# Design review: a nanobody against ferrous iron transport protein A

The starting design was a 121-residue nanobody that sat with its CDR3 loop along a strand of the target, ferrous iron transport protein A. All structures and outcomes here were predicted by computation, and none was measured.

Target sequence: MSNRAEKMKKILNQMRYGEKGRIVEIKTTGLRAKLMGMNIRIGKEVKMLAKQPLKGPVAIEVENAQTSLSQEMAKQIVVEV

Starting design: QVQLQESGGGLVQPGGSLRLSCAASGFTGSIAIMSWVRQAPGEGREWVSFIRTSNGKIYYADSVKGRFTIARDNVKNTLYLLMDSLKSDDTAVYYCAKGVPVAEGISRIYWGQGTQVTVSS

The two are predicted to dock like this:
Amino acid sequence: MSNRAEKMKKILNQMRYGEKGRIVEIKTTGLRAKLMGMNIRIGKEVKMLAKQPLKGPVAIEVENAQTSLSQEMAKQIVVEV
Amino acid sequence: QVQLQESGGGLVQPGGSLRLSCAASGFTGSIAIMSWVRQAPGEGREWVSFIRTSNGKIYYADSVKGRFTIARDNVKNTLYLLMDSLKSDDTAVYYCAKGVPVAEGISRIYWGQGTQVTVSS
Repeated sequence: MSNRAEKMKKILNQMRYGEKGRIVEIKTTGLRAKLMGMNIRIGKEVKMLAKQPLKGPVAIEVENAQTSLSQEMAKQIVVEV
Repeated sequence: QVQLQESGGGLVQPGGSLRLSCAASGFTGSIAIMSWVRQAPGEGREWVSFIRTSNGKIYYADSVKGRFTIARDNVKNTLYLLMDSLKSDDTAVYYCAKGVPVAEGISRIYWGQGTQVTVSS
């Protein structure tokens, strides 16, 4: 077997500061609908800008717009890095 | 449009004090989360403190508890961070940020340009 290309998936709140990833899944339909109005959807690149230590909100950037998400919501977003 | 302008940074010796100010303009809404967020060289941004304007609830990062105080002047529409007992680890650019709720658990964030705080070794 040749080497497989390795693609890392993680939930959004596990991204390190400055890390970029592509959104591949948003786990709940309600969250997906809310985020679509903000141009945050599957296929978009996301950059981690800031995390509050221990369960605080995260700040992300998508296409030059910056949004804060609760940890609960960030855990529902899967990114591929 | 929404504008945030920080001031009050500078060079200070360990154990010293500074007061940062953030003048806000272009906002008409009363519901927001006003924050101080810092970024040290080569690091990500860290939330230092915030205040929720609707009920006055305040948060401090463990790293600054007991040393920093966030305060807000509603008349002047100005956010302050009173910094005491400064340490070299506090050296960073300090940003004022305003989070305006757009849905439950989701806010649009506006940032200032930042003010440099340097605590000498």

Numbering is sequential along each chain and follows no antibody scheme. Binder G105, S107 and I109 made backbone hydrogen bonds with target S70, S68 and Q66, respectively. Binder V102 and I106 lay against the target's helical surface around M38, and binder R108 hydrogen-bonded to target T67. From the framework, W47 rested on target A50, Q52 and A59, while W111 hydrogen-bonded to target Q66.

## Round 1: E104→V

Binder E104, in CDR3, only grazed target K34 and M73. Relative to the starting design, E104→V weakened the predicted association. The variant had no reliable pose, so its contacts were unknown. Losing a negative charge near target K34 may have mattered.

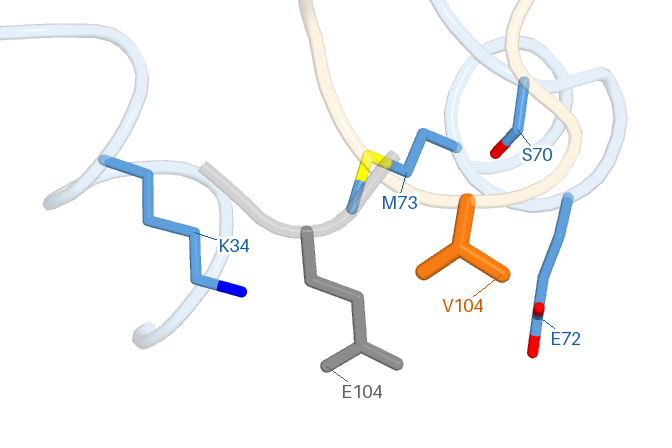
E104→V laid onto the earlier pose near target K34 and M73, with the old side chain gray, the new one orange and target residues blue. Dashes in these pictures mark polar contacts in a single prediction; the description keeps to bonds found in a majority of the models.

## Round 2: E104→R + S107→I

This round reversed the charge at binder E104 and replaced CDR3 residue S107, whose backbone paired with target S68. The binder carrying both showed a loss of predicted affinity. It could not be placed with confidence, and the round did not separate the two effects.

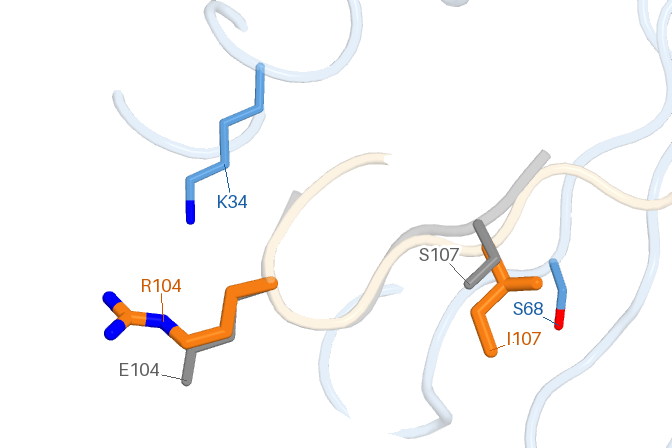
E104→R + S107→I, with target K34 and S68.

## Round 3: E104→I

Isoleucine put a branched hydrocarbon where binder E104 had brushed target K34 and M73. This sequence was predicted to bind more loosely. No dependable pose emerged, but a larger nonpolar group seemed no substitute for the carboxylate.

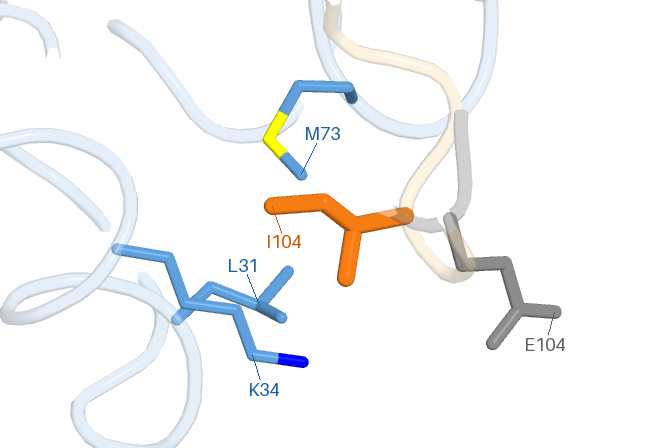
E104→I, with target L31, K34 and M73.

## Round 4: E104→R

Arginine alone now replaced binder E104, at the fringe of target K34 and M73. The replacement weakened the modelled association and left the pose uncertain. Repulsion from the target lysine was plausible. Since E104→R was unfavorable by itself, round 2 said little about S107→I.

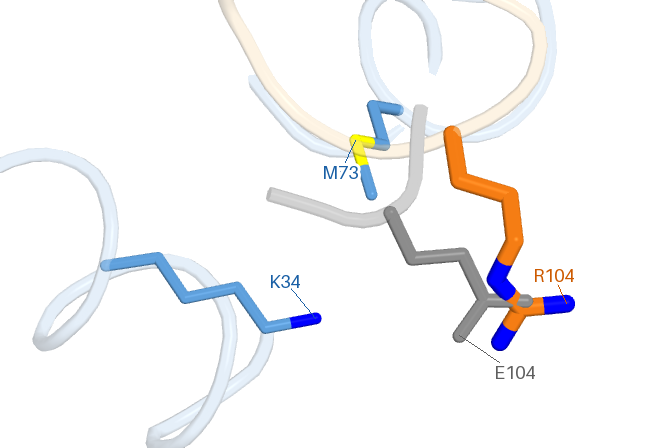
E104→R laid onto the earlier pose beside target K34 and M73.

## Round 5: G105→R

Binder G105, in CDR3, paired its backbone with target S70. The binder carrying G105→R lost predicted affinity and had no trustworthy pose. Glycine allows backbone angles that other residues resist, so arginine may have strained the loop, although its bulk or charge could also have been responsible.

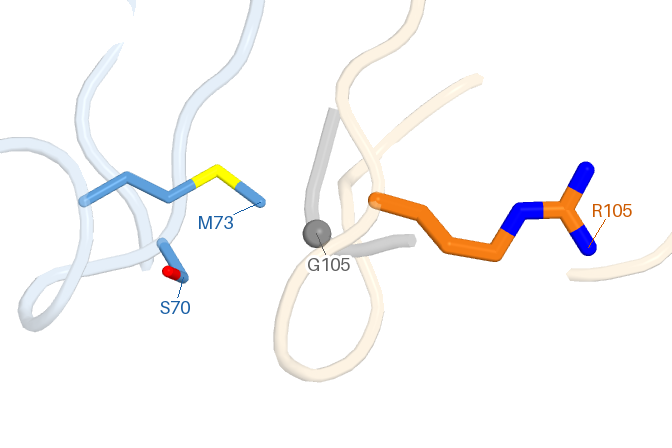
G105→R, with target S70 and M73.

## Round 6: E104→Q

Glutamine kept the approximate shape of binder E104, beside target K34 and M73, while removing its charge. The sequence was predicted to bind more loosely, and the starting design remained the working design. Its pose was also unresolved. Every replacement tried here had removed the negative charge, suggesting that attraction to target K34 mattered despite the faint contact.

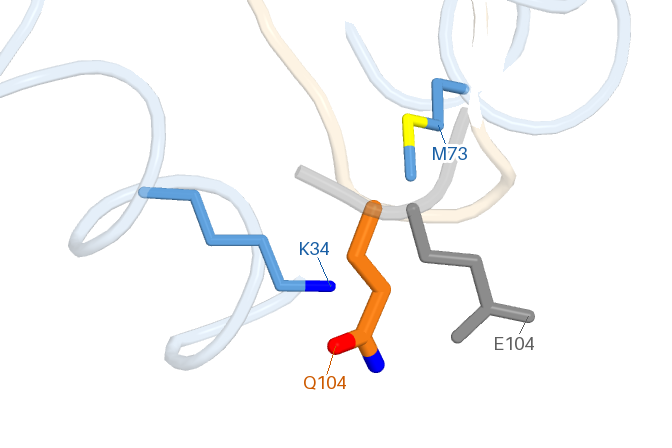
E104→Q laid onto the earlier pose near target K34 and M73.

## Round 7: I109→R

Binder I109, in CDR3, nestled against target A59, Q66, T67 and S68 and shared a backbone hydrogen bond with Q66. Relative to the working design, I109→R weakened the computed association. No reliable contacts could be read, but a long, charged side chain probably suited this closely packed site poorly.

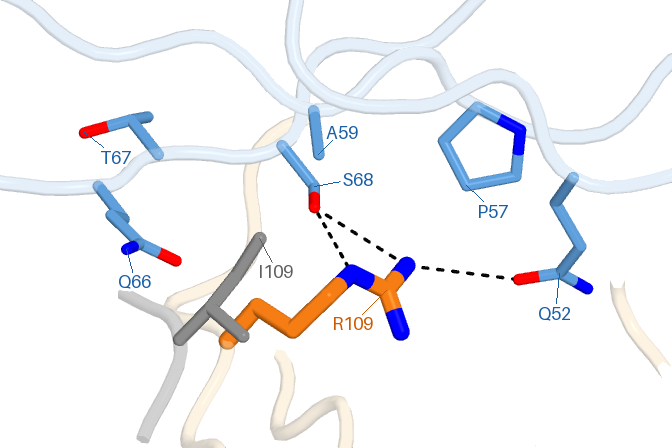
I109→R, with target A59, Q66, T67 and S68.

## Round 8: I109→L

Leucine offered target A59, Q66, T67 and S68 the same nonpolar volume as binder I109, branched differently. The binder carrying I109→L gained predicted affinity and became the working design.

L109 kept the same packing partners and backbone bond. Elsewhere, binder W47 gained a backbone hydrogen bond to target Q52 and binder A103 met target K34, while binder I106 left target M73. Moving the branch away from the backbone may have let the interface settle more comfortably.

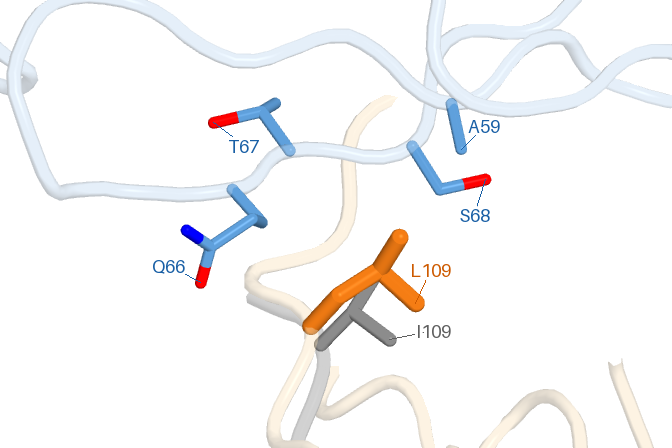
I109→L, with target A59, Q66, T67 and S68.

## Round 9: R52→I + S107→Q

Binder R52, in CDR2, had no lasting contact with the target, whereas binder S107 paired with the backbone of target S68. The sequence containing both replacements was predicted to bind more loosely and was dropped.

I52 remained out of steady contact, and Q107 kept the backbone bond. Binder Y59 gained packing against target L54, but binder W47 lost its hydrogen bond to target Q52. Neither replacement could be blamed individually.

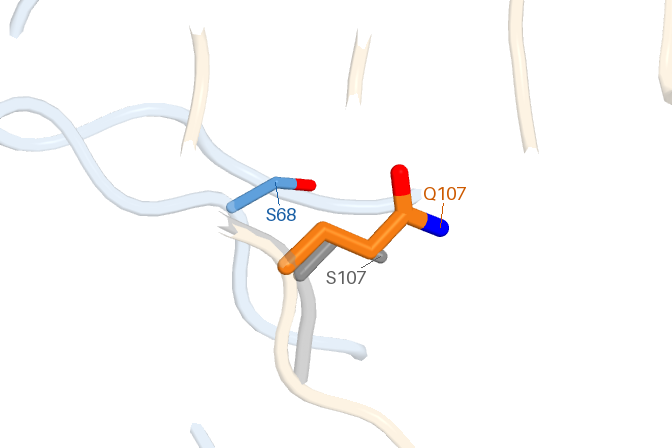
S107→Q, with target S68.

## Round 10: R108→L

In the working design, CDR3 residue R108 only skimmed target A65 and Q66. R108→L greatly weakened the predicted association, so arginine stayed. The variant had no convincing pose, and such light contacts did not explain so large a loss. The arginine may have supported the loop's shape or contributed through its charge.

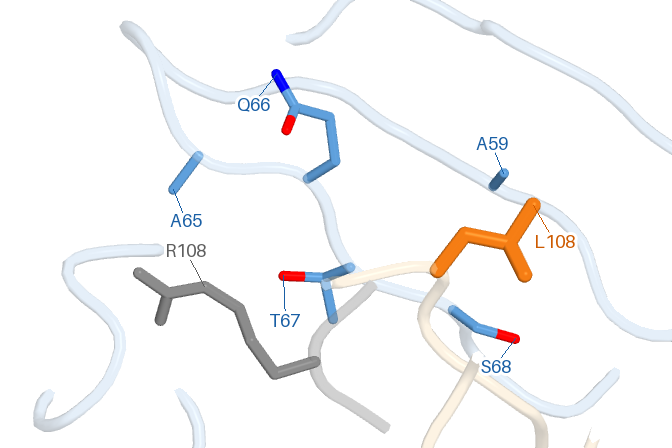
R108→L laid onto the earlier pose near target A65, Q66 and T67.

## Round 11: I33→Q

Binder I33, in CDR1, made glancing contact with target P57 and S68. The binder carrying I33→Q showed a gain in computed affinity, and the replacement joined L109 in the working design.

Q33 hydrogen-bonded to target Q52, while binder W47 lost its own bond to that residue and binder Y59 gained packing on target P53. The likely benefit was an amide reaching a polar partner with which isoleucine's side chain could not bond.

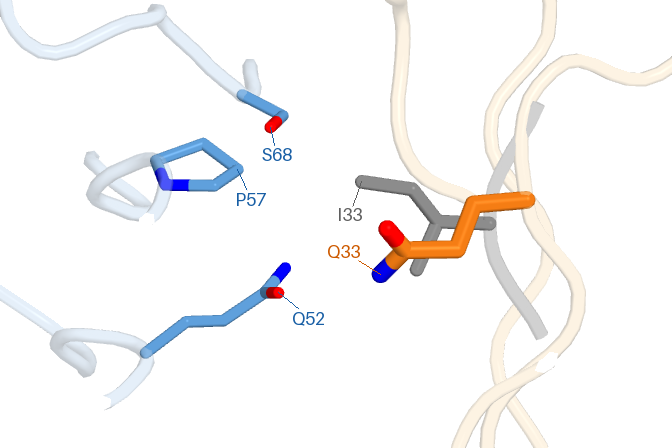
I33→Q, with target Q52, P57 and S68.

## Round 12: Q33→I + G105→Y

This round reverted binder Q33, which bonded to target Q52, and replaced binder G105, the backbone partner of target S70. The sequence was predicted to bind more loosely and was not kept.

I33 had no steady contact. Y105 preserved the backbone bond and lay against target S70 and M73. Undoing the previous gain could have accounted for the loss, so the effect of tyrosine remained open.

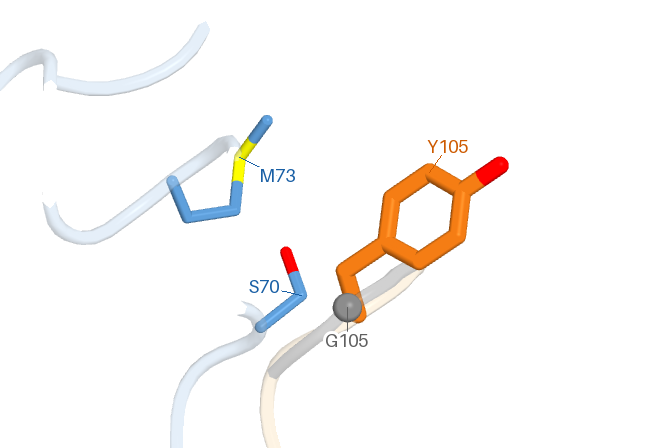
G105→Y, with target S70 and M73.

## Round 13: T53→P + G99→T

Neither binder T53, in CDR2, nor G99, in CDR3, touched the target consistently. Together, the replacements strengthened the predicted association, and both were carried forward.

Binder P53 made no steady contact, T99 just reached target S68, and binder L109 ceased packing against that serine. These contacts did not explain the gain. Both replacements restrict backbone freedom and may have steadied the loops, but neither was tested alone.

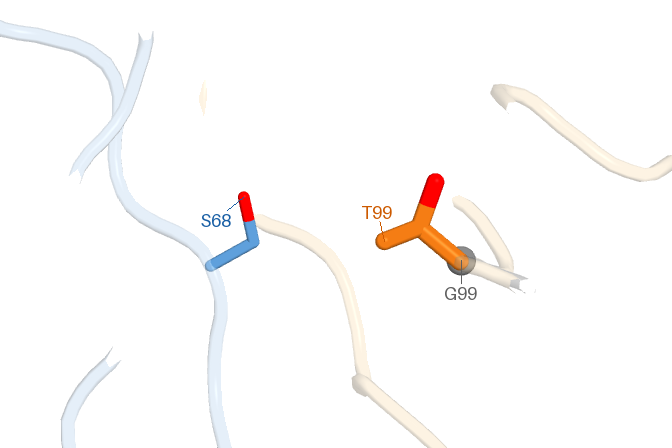
G99→T, with target S68.

## Round 14: S107→T

Threonine added a methyl group to binder S107, the backbone partner of target S68. Compared with the working design, this binder showed a large loss of predicted affinity and was set aside.

The backbone bond survived, but binder I106 exchanged target L35 for M73, and binder L109 lost its packing on target T67. A branch so near the backbone may have displaced the neighboring hydrophobic side chains.

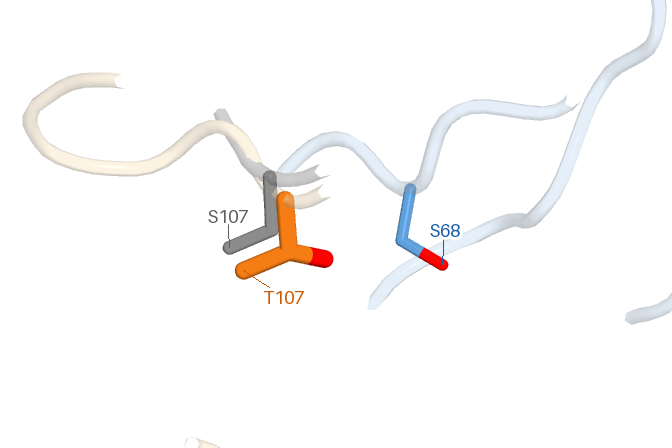
S107→T, with target S68.

## Round 15: Y59→K

Binder Y59, in CDR2, lay against target loop residues P53 and L54. The sequence containing Y59→K was predicted to bind more loosely, so tyrosine stayed. K59 merely brushed target L54, and binder W47 lost its packing on target K51. A flexible, charged chain probably covered this nonpolar loop less well than an aromatic ring.

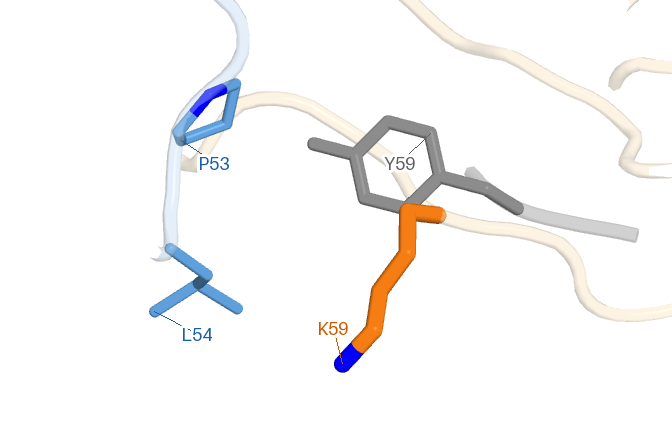
Y59→K, with target P53 and L54.

## Round 16: T99→A + L109→H

Binder T99 lightly touched target S68, while binder L109 packed against target A59, Q66 and T67. The paired replacements sharply weakened the modelled association and were discarded.

A99 had no stable contact. H109 kept its backbone bond and packing with target Q66 and added a hydrogen bond to target S68, but lost A59 and T67. The new bond may have been poor compensation for nonpolar packing, although T99→A could also have contributed.

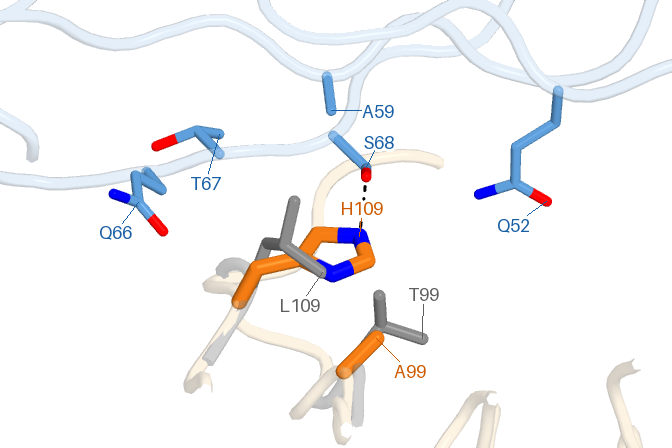
T99→A + L109→H, with target A59, Q66, T67 and S68.

## The final design and what the target wants

The best design came from round 13 and carried I33→Q + T53→P + G99→T + I109→L. It was predicted to bind far better than the starting design, with moderate confidence in the modelled interface.

Final design: QVQLQESGGGLVQPGGSLRLSCAASGFTGSIAQMSWVRQAPGEGREWVSFIRPSNGKIYYADSVKGRFTIARDNVKNTLYLLMDSLKSDDTAVYYCAKTVPVAEGISRLYWGQGTQVTVSS

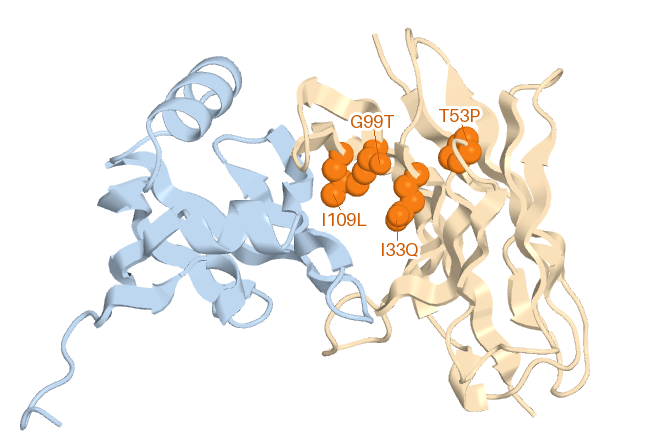
The final complex, with the target pale blue, the binder pale orange and side chains that differ from the start as orange spheres.

The predictions favored a CDR3 paired with the target strand from Q66 to S70 through the backbones of binder G105, S107 and L109. Position 109 did best with nonpolar leucine and position 107 with small, unbranched serine. Binder V102, A103 and I106, never varied, supplied nonpolar packing on the target helix spanning K34 to M38.

Outside CDR3, the predictions favored an amide at binder position 33 for target Q52 and an aromatic ring at binder position 59 for target P53 and L54. Binder P53 and T99 were supported only as a pair.

The predictions argued against removing the charged side chains of binder E104 or R108, however slight their contacts looked. They also disfavored branching near the backbone at binder position 107 and long, positively charged side chains at binder positions 59, 105 and 109.